# Side-chain requirements of a minibinder against a DUF6966 protein

The target was a DUF6966 domain-containing protein from Enterobacterales, and the sequence used may represent a single domain of it.

Target sequence: MKEEIKKLMMKIIVLLAESDEALWVNRFEWLNYCIDTHYDDALYEIKQLFGSANSFNDLILHRNGYMLKKENDELSSLQDELYSLLKKEIANRNAICGKNDI

Starting minibinder, 93 residues: SRERLELAFLIAKKAIKRRAKQLGDDALVEAIQRIAREVKSFEELQAEVEKLREEFVASDDDISDARKERRLRTVDEILELIAEFMAEYVYSQ

The predicted pose of the binder on its target:
Amino acid sequence: MKEEIKKLMMKIIVLLAESDEALWVNRFEWLNYCIDTHYDDALYEIKQLFGSANSFNDLILHRNGYMLKKENDELSSLQDELYSLLKKEIANRNAICGKNDI
Amino acid sequence: SRERLELAFLIAKKAIKRRAKQLGDDALVEAIQRIAREVKSFEELQAEVEKLREEFVASDDDISDARKERRLRTVDEILELIAEFMAEYVYSQ
């Protein structure tokens, strides 16, 4: 599942870069790097981007002051897919790590 | 205006997805995401979430009564959010 999540992260990074969201590009590039170094922490940090008002979940893409309809539809699709993969992978890793094993 | 309504619709869809995610109910999140992708208007959004509520009421899936009650309460909160957006952006113009 790691490679699927990284592919989605890269698609999001490209979309953010095309939409002049440089701060979010930097954030996602850092998180994508953390997937390779601190995977479980990265999964939780990415997931937390969806839970707060004015977070990544609420991001609306604009260009020259105009809302980008196609790009926002694509972002919503990528967000939905990424969130679903994050939930599955966190649950899977919790099961593998055997948190209930003593 | 039309631009204002389209922006409000996008904001509303993001808000209901966030509320579903805050509950942590995967089936609810997936259903809300599907509805948000498919609908083209506030009226369709409202109708589809109302339909979803009835499906959850009729469902005999293997969740506890307490979880089912929390899910339905959250769907009602989502319907309230939709109604508030409609009152401000649909019925006010």

The site combined helices and loops. On the target, loop residues I60 and M67 offered a hydrophobic patch, the stretch from F50 to D58 presented backbone groups and an acidic side chain, and a helix displayed D80, Y83 and K87. The binder approached with its first two helices.

All structures and binding changes described here were predicted by computation, and none was observed experimentally. Every swap was made in the binder, and each mutant was compared with the baseline, the best design up to that point.

## 1. Mutant I11V+R18Y+K21M+Q33Y

I11V+R18Y+K21M+Q33Y was predicted to bind far more weakly than the starting design. In helix 1 of the binder, I11 had touched target I60, R18 had formed a salt bridge with target D58, and K21 had hydrogen-bonded to target N57. Q33, in helix 2, had rested against target D80. The mutant could not be placed reliably on the target. Removing positive charge beside an acidic surface was a plausible cause, although no single swap could be blamed.

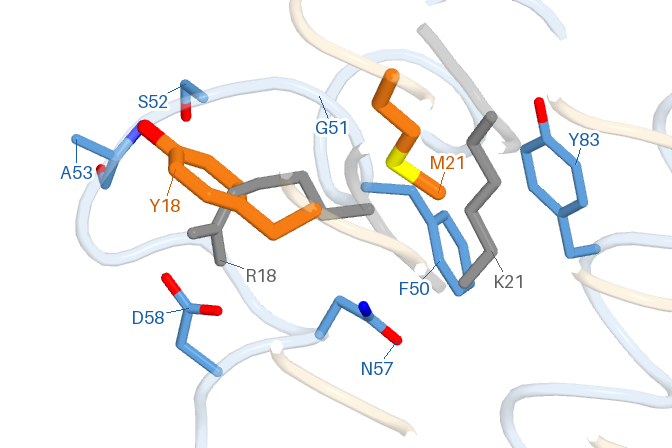
R18Y and K21M near target F50, N57, D58 and Y83, with old side chains in gray, new ones in orange and target residues in blue. Throughout, dashed lines are the polar contacts of just the one model drawn; the text counts only contacts that most of the models share.

## 2. Mutant K14R+R37K

K14R+R37K left predicted binding essentially unchanged and was not adopted. In helix 1, R14 kept the lysine's hydrogen bonds to target N57 and L59 and added others to target S76 and the N72 backbone, but no longer lay against target D58 and I60. In helix 2, K37 lost the arginine's salt bridge with target D80. Gains and losses may have cancelled, or each swap may have mattered little.

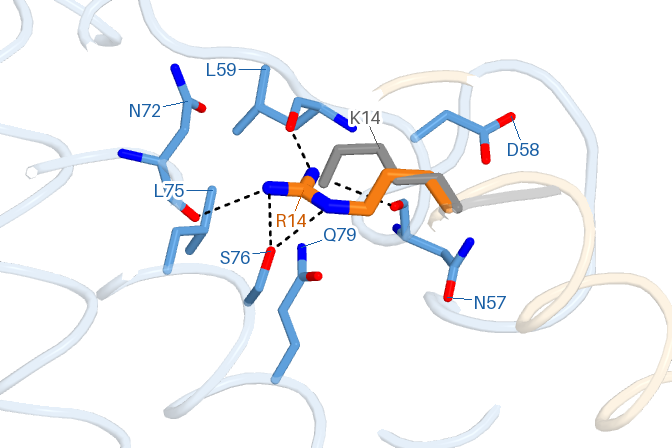
K14R among target N57, L59, N72 and S76.

## 3. Mutant K17N+D26Y

K17N+D26Y was expected to hurt binding severely. The binder's K17 in helix 1 and D26 in helix 2 had formed salt bridges with target D80 and K87, respectively. Neither asparagine nor tyrosine carries the charge for such pairing, which may explain why no dependable binding arrangement emerged.

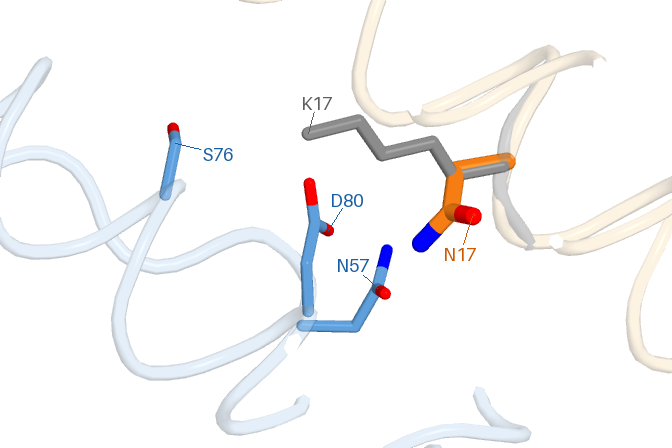
K17N near target N57, S76 and D80, with the mutant overlaid on the baseline's pose.

## 4. Mutant K21R

K21R was predicted to bind more tightly and became the baseline. Like the lysine, this helix 1 arginine lay against target F50 and Y83 and hydrogen-bonded to target N57. It also formed a salt bridge with target D80, and its backbone hydrogen-bonded to target Y83. Nearby, the backbone of binder G24 gained a hydrogen bond to target K87, while binder K14 lost its bond to the target's N57 backbone.

Because the swap stood alone, the gain could be assigned to it. Arginine's longer reach and broad guanidinium group probably let it engage an amide and a carboxylate together without leaving the aromatic rings.

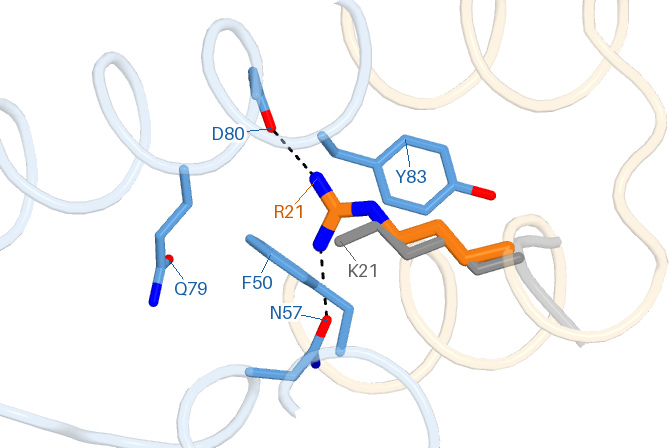
K21R beside target F50, N57, D80 and Y83.

## 5. Mutant E6R+R18N

For E6R+R18N, both in helix 1, the prediction was much weaker binding. Binder E6 had only grazed target M67, whereas R6 pressed against target K69, bringing like charges together. N18 lost the arginine's salt bridge with target D58 and its packing along target G51, S52 and A53. The binder's L10 also left target M67, and its Q22 lost a hydrogen bond to the target's G51 backbone. Charge repulsion and the shortened side chain could each have contributed.

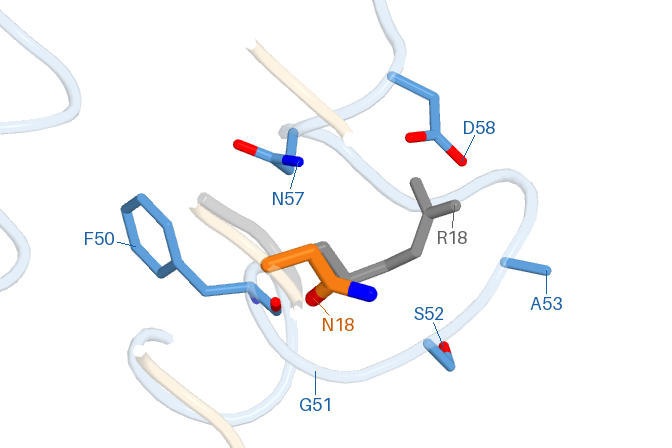
R18N beside target G51, S52, A53 and D58.

## 6. Mutant R18V+R37K

R18V+R37K was expected to hurt considerably. Binder V18, short and nonpolar, touched target N57 but gave up the G51–A53 stretch and the D58 salt bridge. Binder K37 merely brushed target S77 instead of pairing with D80. Since R37K had been tolerated in mutant 2, suspicion fell mainly on R18V, though K14R might have compensated in that earlier case.

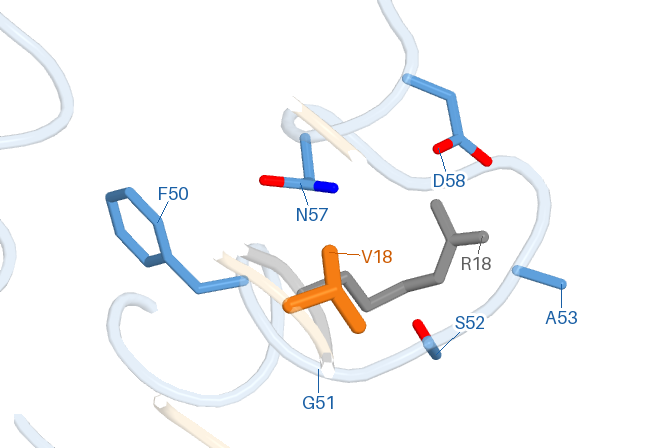
R18V near target G51, S52, N57 and D58.

## 7. Mutant E3Q

E3Q made no appreciable difference to predicted binding, and the baseline stood. The glutamate, near the start of helix 1, had no persistent contact with the target, and the glutamine only skimmed target Y66. Charge at this peripheral position appeared to matter little.

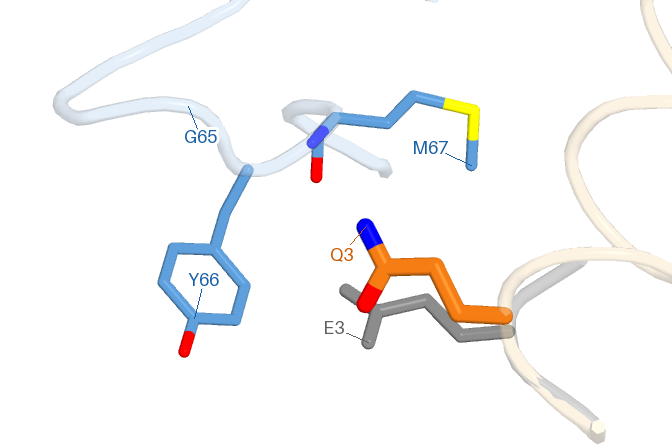
E3Q near target G65, Y66 and M67.

## 8. Mutant K14T+R18H+R21V+Q33Y

K14T+R18H+R21V+Q33Y was predicted to bind far more weakly. The mutant had no trustworthy pose, so its contacts could not be assessed. It replaced the long basic side chains of helix 1 that had reached target L59, D58 and D80, and put a bulky ring where binder Q33 had met D80. The shorter, largely uncharged replacements in helix 1 were probably ill suited to this polar surface.

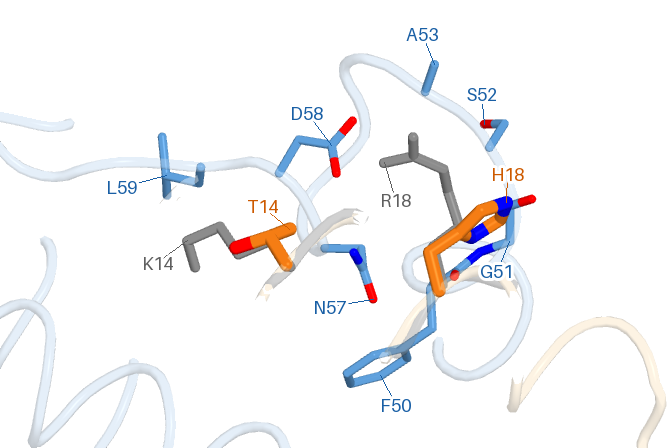
R18H and K14T near target S52, N57, D58 and L59, with the mutant superimposed on the baseline's pose.

## 9. Mutant L10I+K17Y

L10I+K17Y was expected to hurt greatly. In helix 1, L10 had fitted against target I60, M67 and N72, and K17 had paired with target D80. The mutant yielded no credible placement. Isoleucine branches closer to the backbone than leucine and might have fitted poorly, but loss of the K17 charge, shared with mutant 3, was an equally available explanation.

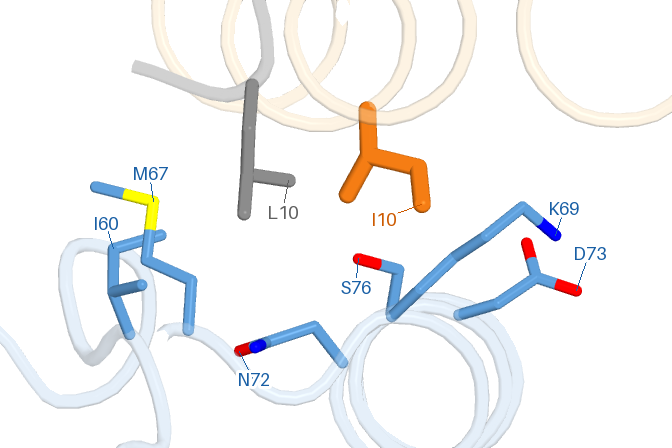
L10I facing target I60, M67 and N72.

## 10. Mutant Q33A

Q33A was predicted to bind more weakly. The helix 2 glutamine had packed against target D80, which alanine scarcely reached. Elsewhere, binder L10 lost contact with target M67, while binder K14 regained its hydrogen bond to the target's N57 backbone. This isolated swap suggested that the glutamine's length helped seat the binder, even without a salt bridge.

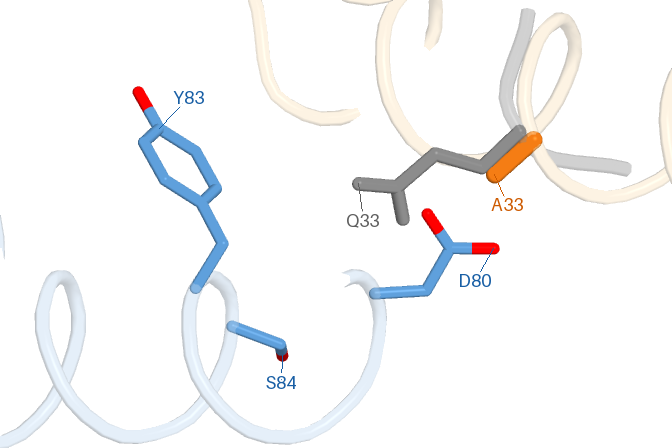
Q33A near target D80, Y83 and S84.

## 11. Mutant R18K+R21V

With R18K+R21V, predicted binding fell sharply. Binder K18 preserved the salt bridge with target D58 and hydrogen-bonded to the target's S52 backbone, but lacked the arginine's packing along G51–A53. Binder V21 still touched target F50 and Y83, yet lost the polar links to N57, D80 and Y83. The backbones of binder K14 and G24 also lost hydrogen bonds to the target. Keeping a charge at position 18 and hydrophobic contact at position 21 was apparently insufficient.

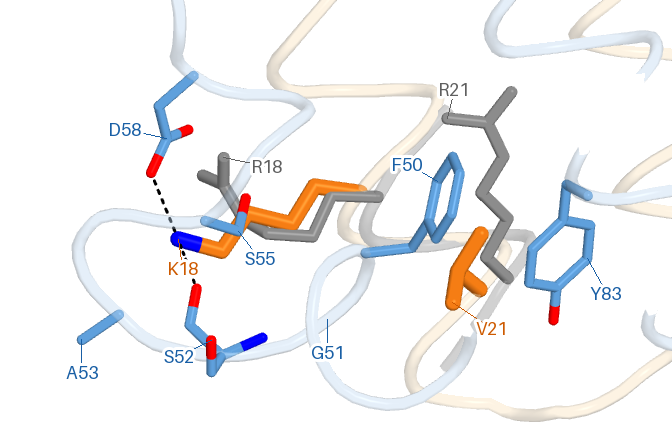
R18K and R21V beside target F50, S52, D58 and Y83.

## 12. Mutant F9L+A15Q

F9L+A15Q was expected to help, and it was carried forward on top of K21R. Neither helix 1 position made lasting contact with the target before or after the swaps, so the contacts did not explain the gain. An effect on the binder's own fold was possible but unproven.

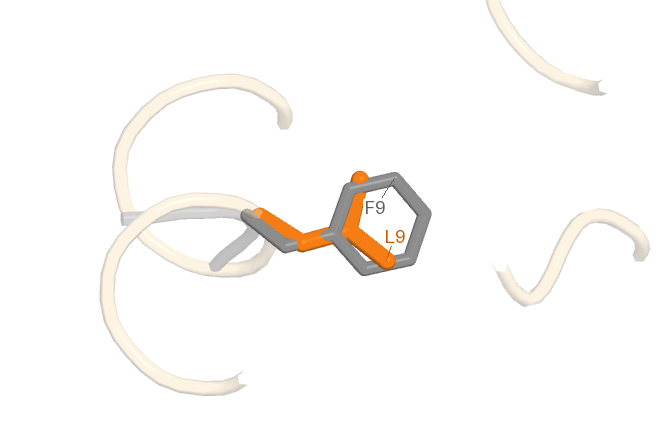
F9L, with no target residue close enough to be drawn.

## 13. Mutant E3Q+E88G

E3Q+E88G was predicted to bind more weakly than the new baseline. Binder Q3 lightly touched target Y66 and M67, while position 88, in helix 4, had no stable target contact as either residue. A hydrogen bond between binder E30 and target S84 disappeared. Because E3Q alone had been neutral, E88G was the likelier cause, perhaps because glycine tends to destabilize helices.

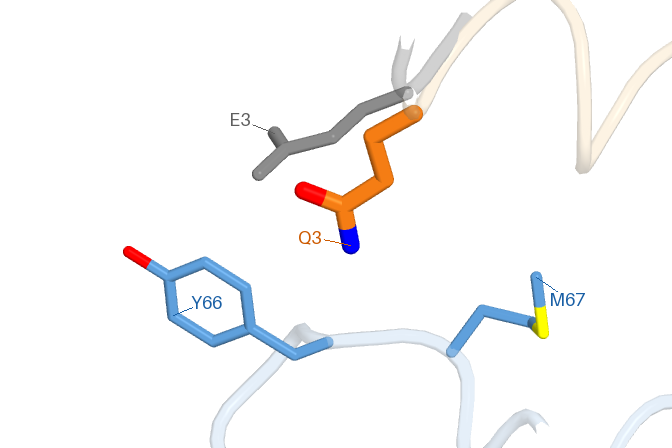
E3Q beside target Y66 and M67.

## 14. Mutant L7W+I11A+L81A+Y91R

L7W+I11A+L81A+Y91R was predicted to bind more tightly, and all four swaps entered the baseline. In helix 1, L7 had covered target I60 and M67, and the larger tryptophan extended that coverage to target H62 and Y66. One turn along, A11 retained only a faint contact with target I60. Binder K14 gained packing against target L59, while the bond from binder E30 to target S84 was lost. Positions 81 and 91, in helix 4, stayed clear of the target.

A broad indole ring suits a patch of hydrophobic and aromatic side chains, and the smaller alanine may have made room for it. The individual contributions, however, were not separated.

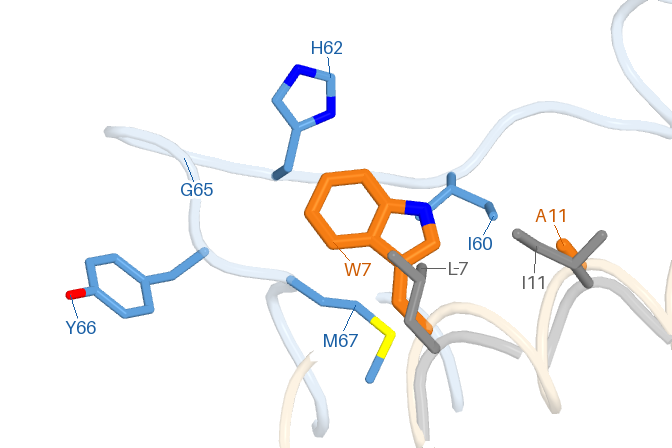
L7W and I11A against target I60, H62, Y66 and M67.

## 15. Mutant K14H+R18K

K14H+R18K was expected to hurt substantially. Binder H14 hydrogen-bonded to the backbone at target N57 and L59, but lost the lysine's packing against D58 and L59 and the hydrogen bond it made to target Q79 in this baseline. Binder K18 kept the salt bridge with target D58 while losing contact with G51–A53. As in mutant 11, lysine reproduced arginine's charge without its footprint, although the histidine may also have been costly.

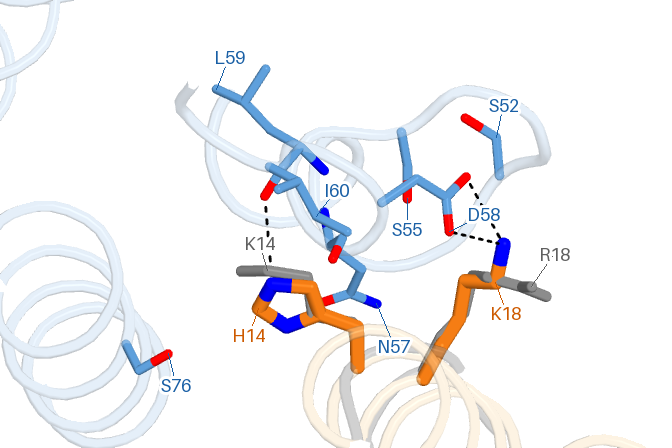
K14H and R18K near target N57, D58, L59 and I60.

## 16. Mutant K14R+K17Y+R18M+Q22T

K14R+K17Y+R18M+Q22T was predicted to bind far more weakly, and its position on the target was uncertain. These helix 1 swaps removed the charges that had paired binder K17 with target D80 and binder R18 with target D58. They also shortened binder Q22, which had hydrogen-bonded to the target's G51 backbone. K14R had been tolerated in mutant 2, making the other swaps more likely causes.

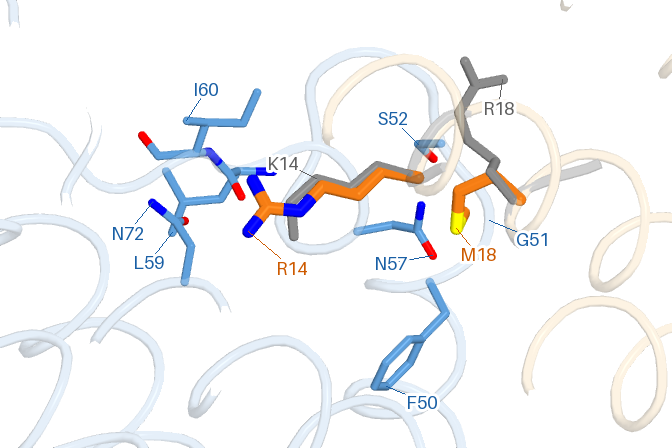
K14R and R18M near target G51, N57, L59 and I60, with the mutant laid over the baseline's pose.

## 17. Mutant W7N+L10Y+G24Q+Q33P

W7N+L10Y+G24Q+Q33P was expected to hurt badly. Binder N7 touched only target M67, abandoning I60, H62 and Y66. Binder Y10 kept the leucine's packing and added hydrogen bonds to target S76 and the N72 backbone. In the binder's loop, Q24 lost the glycine's backbone bond to target K87, while P33 hardly reached target D80 and may have distorted helix 2. Any benefit from the tyrosine was evidently outweighed.

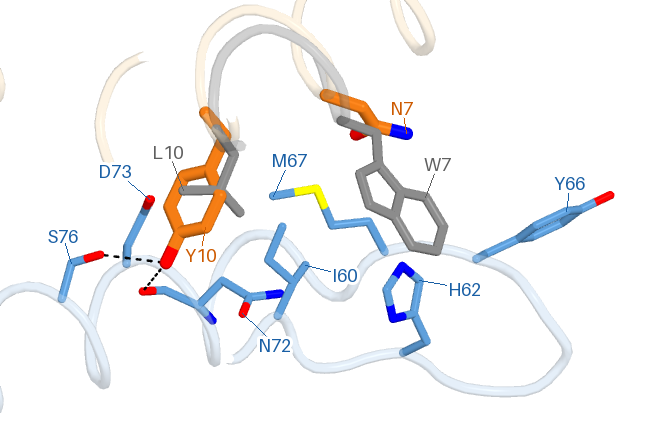
L10Y and W7N near target I60, Y66, M67, N72 and S76.

## 18. Mutant W7M+K14T+Q33K+R37K

W7M+K14T+Q33K+R37K was predicted to bind much more weakly, and no reliable complex was obtained. The swaps removed the binder's indole from the patch around target I60, shortened the side chain that had reached target Q79, and altered both helix 2 residues facing target D80. With several regions disturbed together, the loss could not be localized.

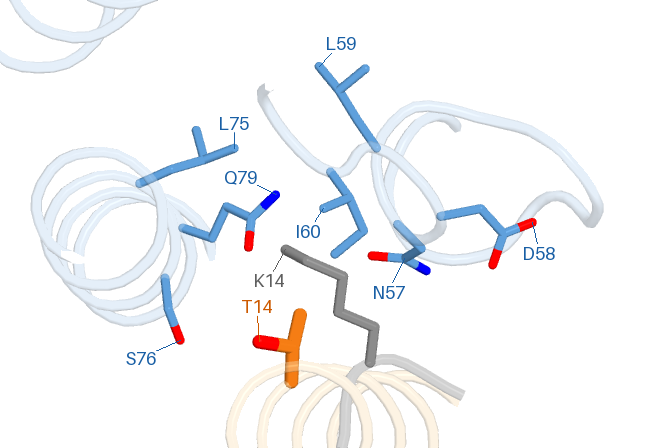
K14T near target N57, D58, L59, I60 and Q79.

## The final design and what the target favored

The best design overall was mutant 14, which carried L7W+F9L+I11A+A15Q+K21R+L81A+Y91R relative to the start. It was predicted to bind far more tightly than the starting design, with a confidently modelled interface.

Final sequence: SRERLEWALLAAKKQIKRRARQLGDDALVEAIQRIAREVKSFEELQAEVEKLREEFVASDDDISDARKERRLRTVDEILEAIAEFMAEYVRSQ

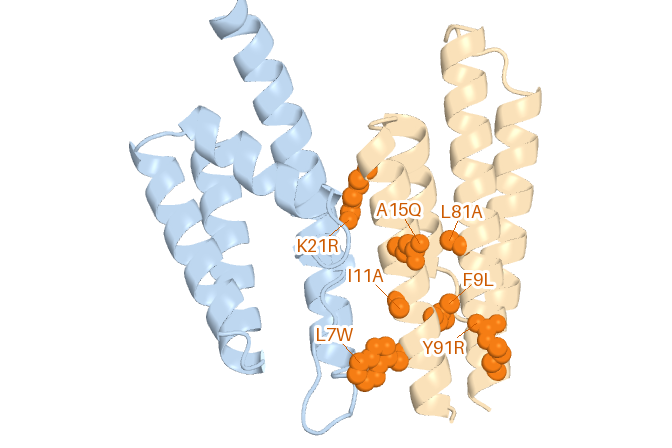
The final complex, with the target in pale blue, the binder in pale orange and side chains that differ from the start as orange spheres.

The predictions favored a binder whose first helix joined a hydrophobic end to a row of long basic side chains. The target's I60–M67 patch was best covered by W7 and L10, with a small residue at position 11 in the best combination. Binder position 14 suited lysine, or possibly arginine, reaching the target backbone around N57 and L59. Binder K17 paired with target D80, and R18 paired with target D58 while lying along G51–A53. Every mutant that replaced K17 or R18 was predicted to be much weaker, although each carried other swaps. The clearest single preference was arginine at position 21, spanning target F50, N57, D80 and Y83.

Further along the binder, the favored design kept Q22 against target G51, G24 and D26 engaging target K87, and V29 on target Y83. Q33 and R37 faced target D80, with firmer evidence for the glutamine. The predictions argued against shortening or neutralizing the basic row and against trimming Q33. More tentatively, they disfavored shrinking W7, placing positive charge beside target K69, and introducing glycine or proline into the binder's helices.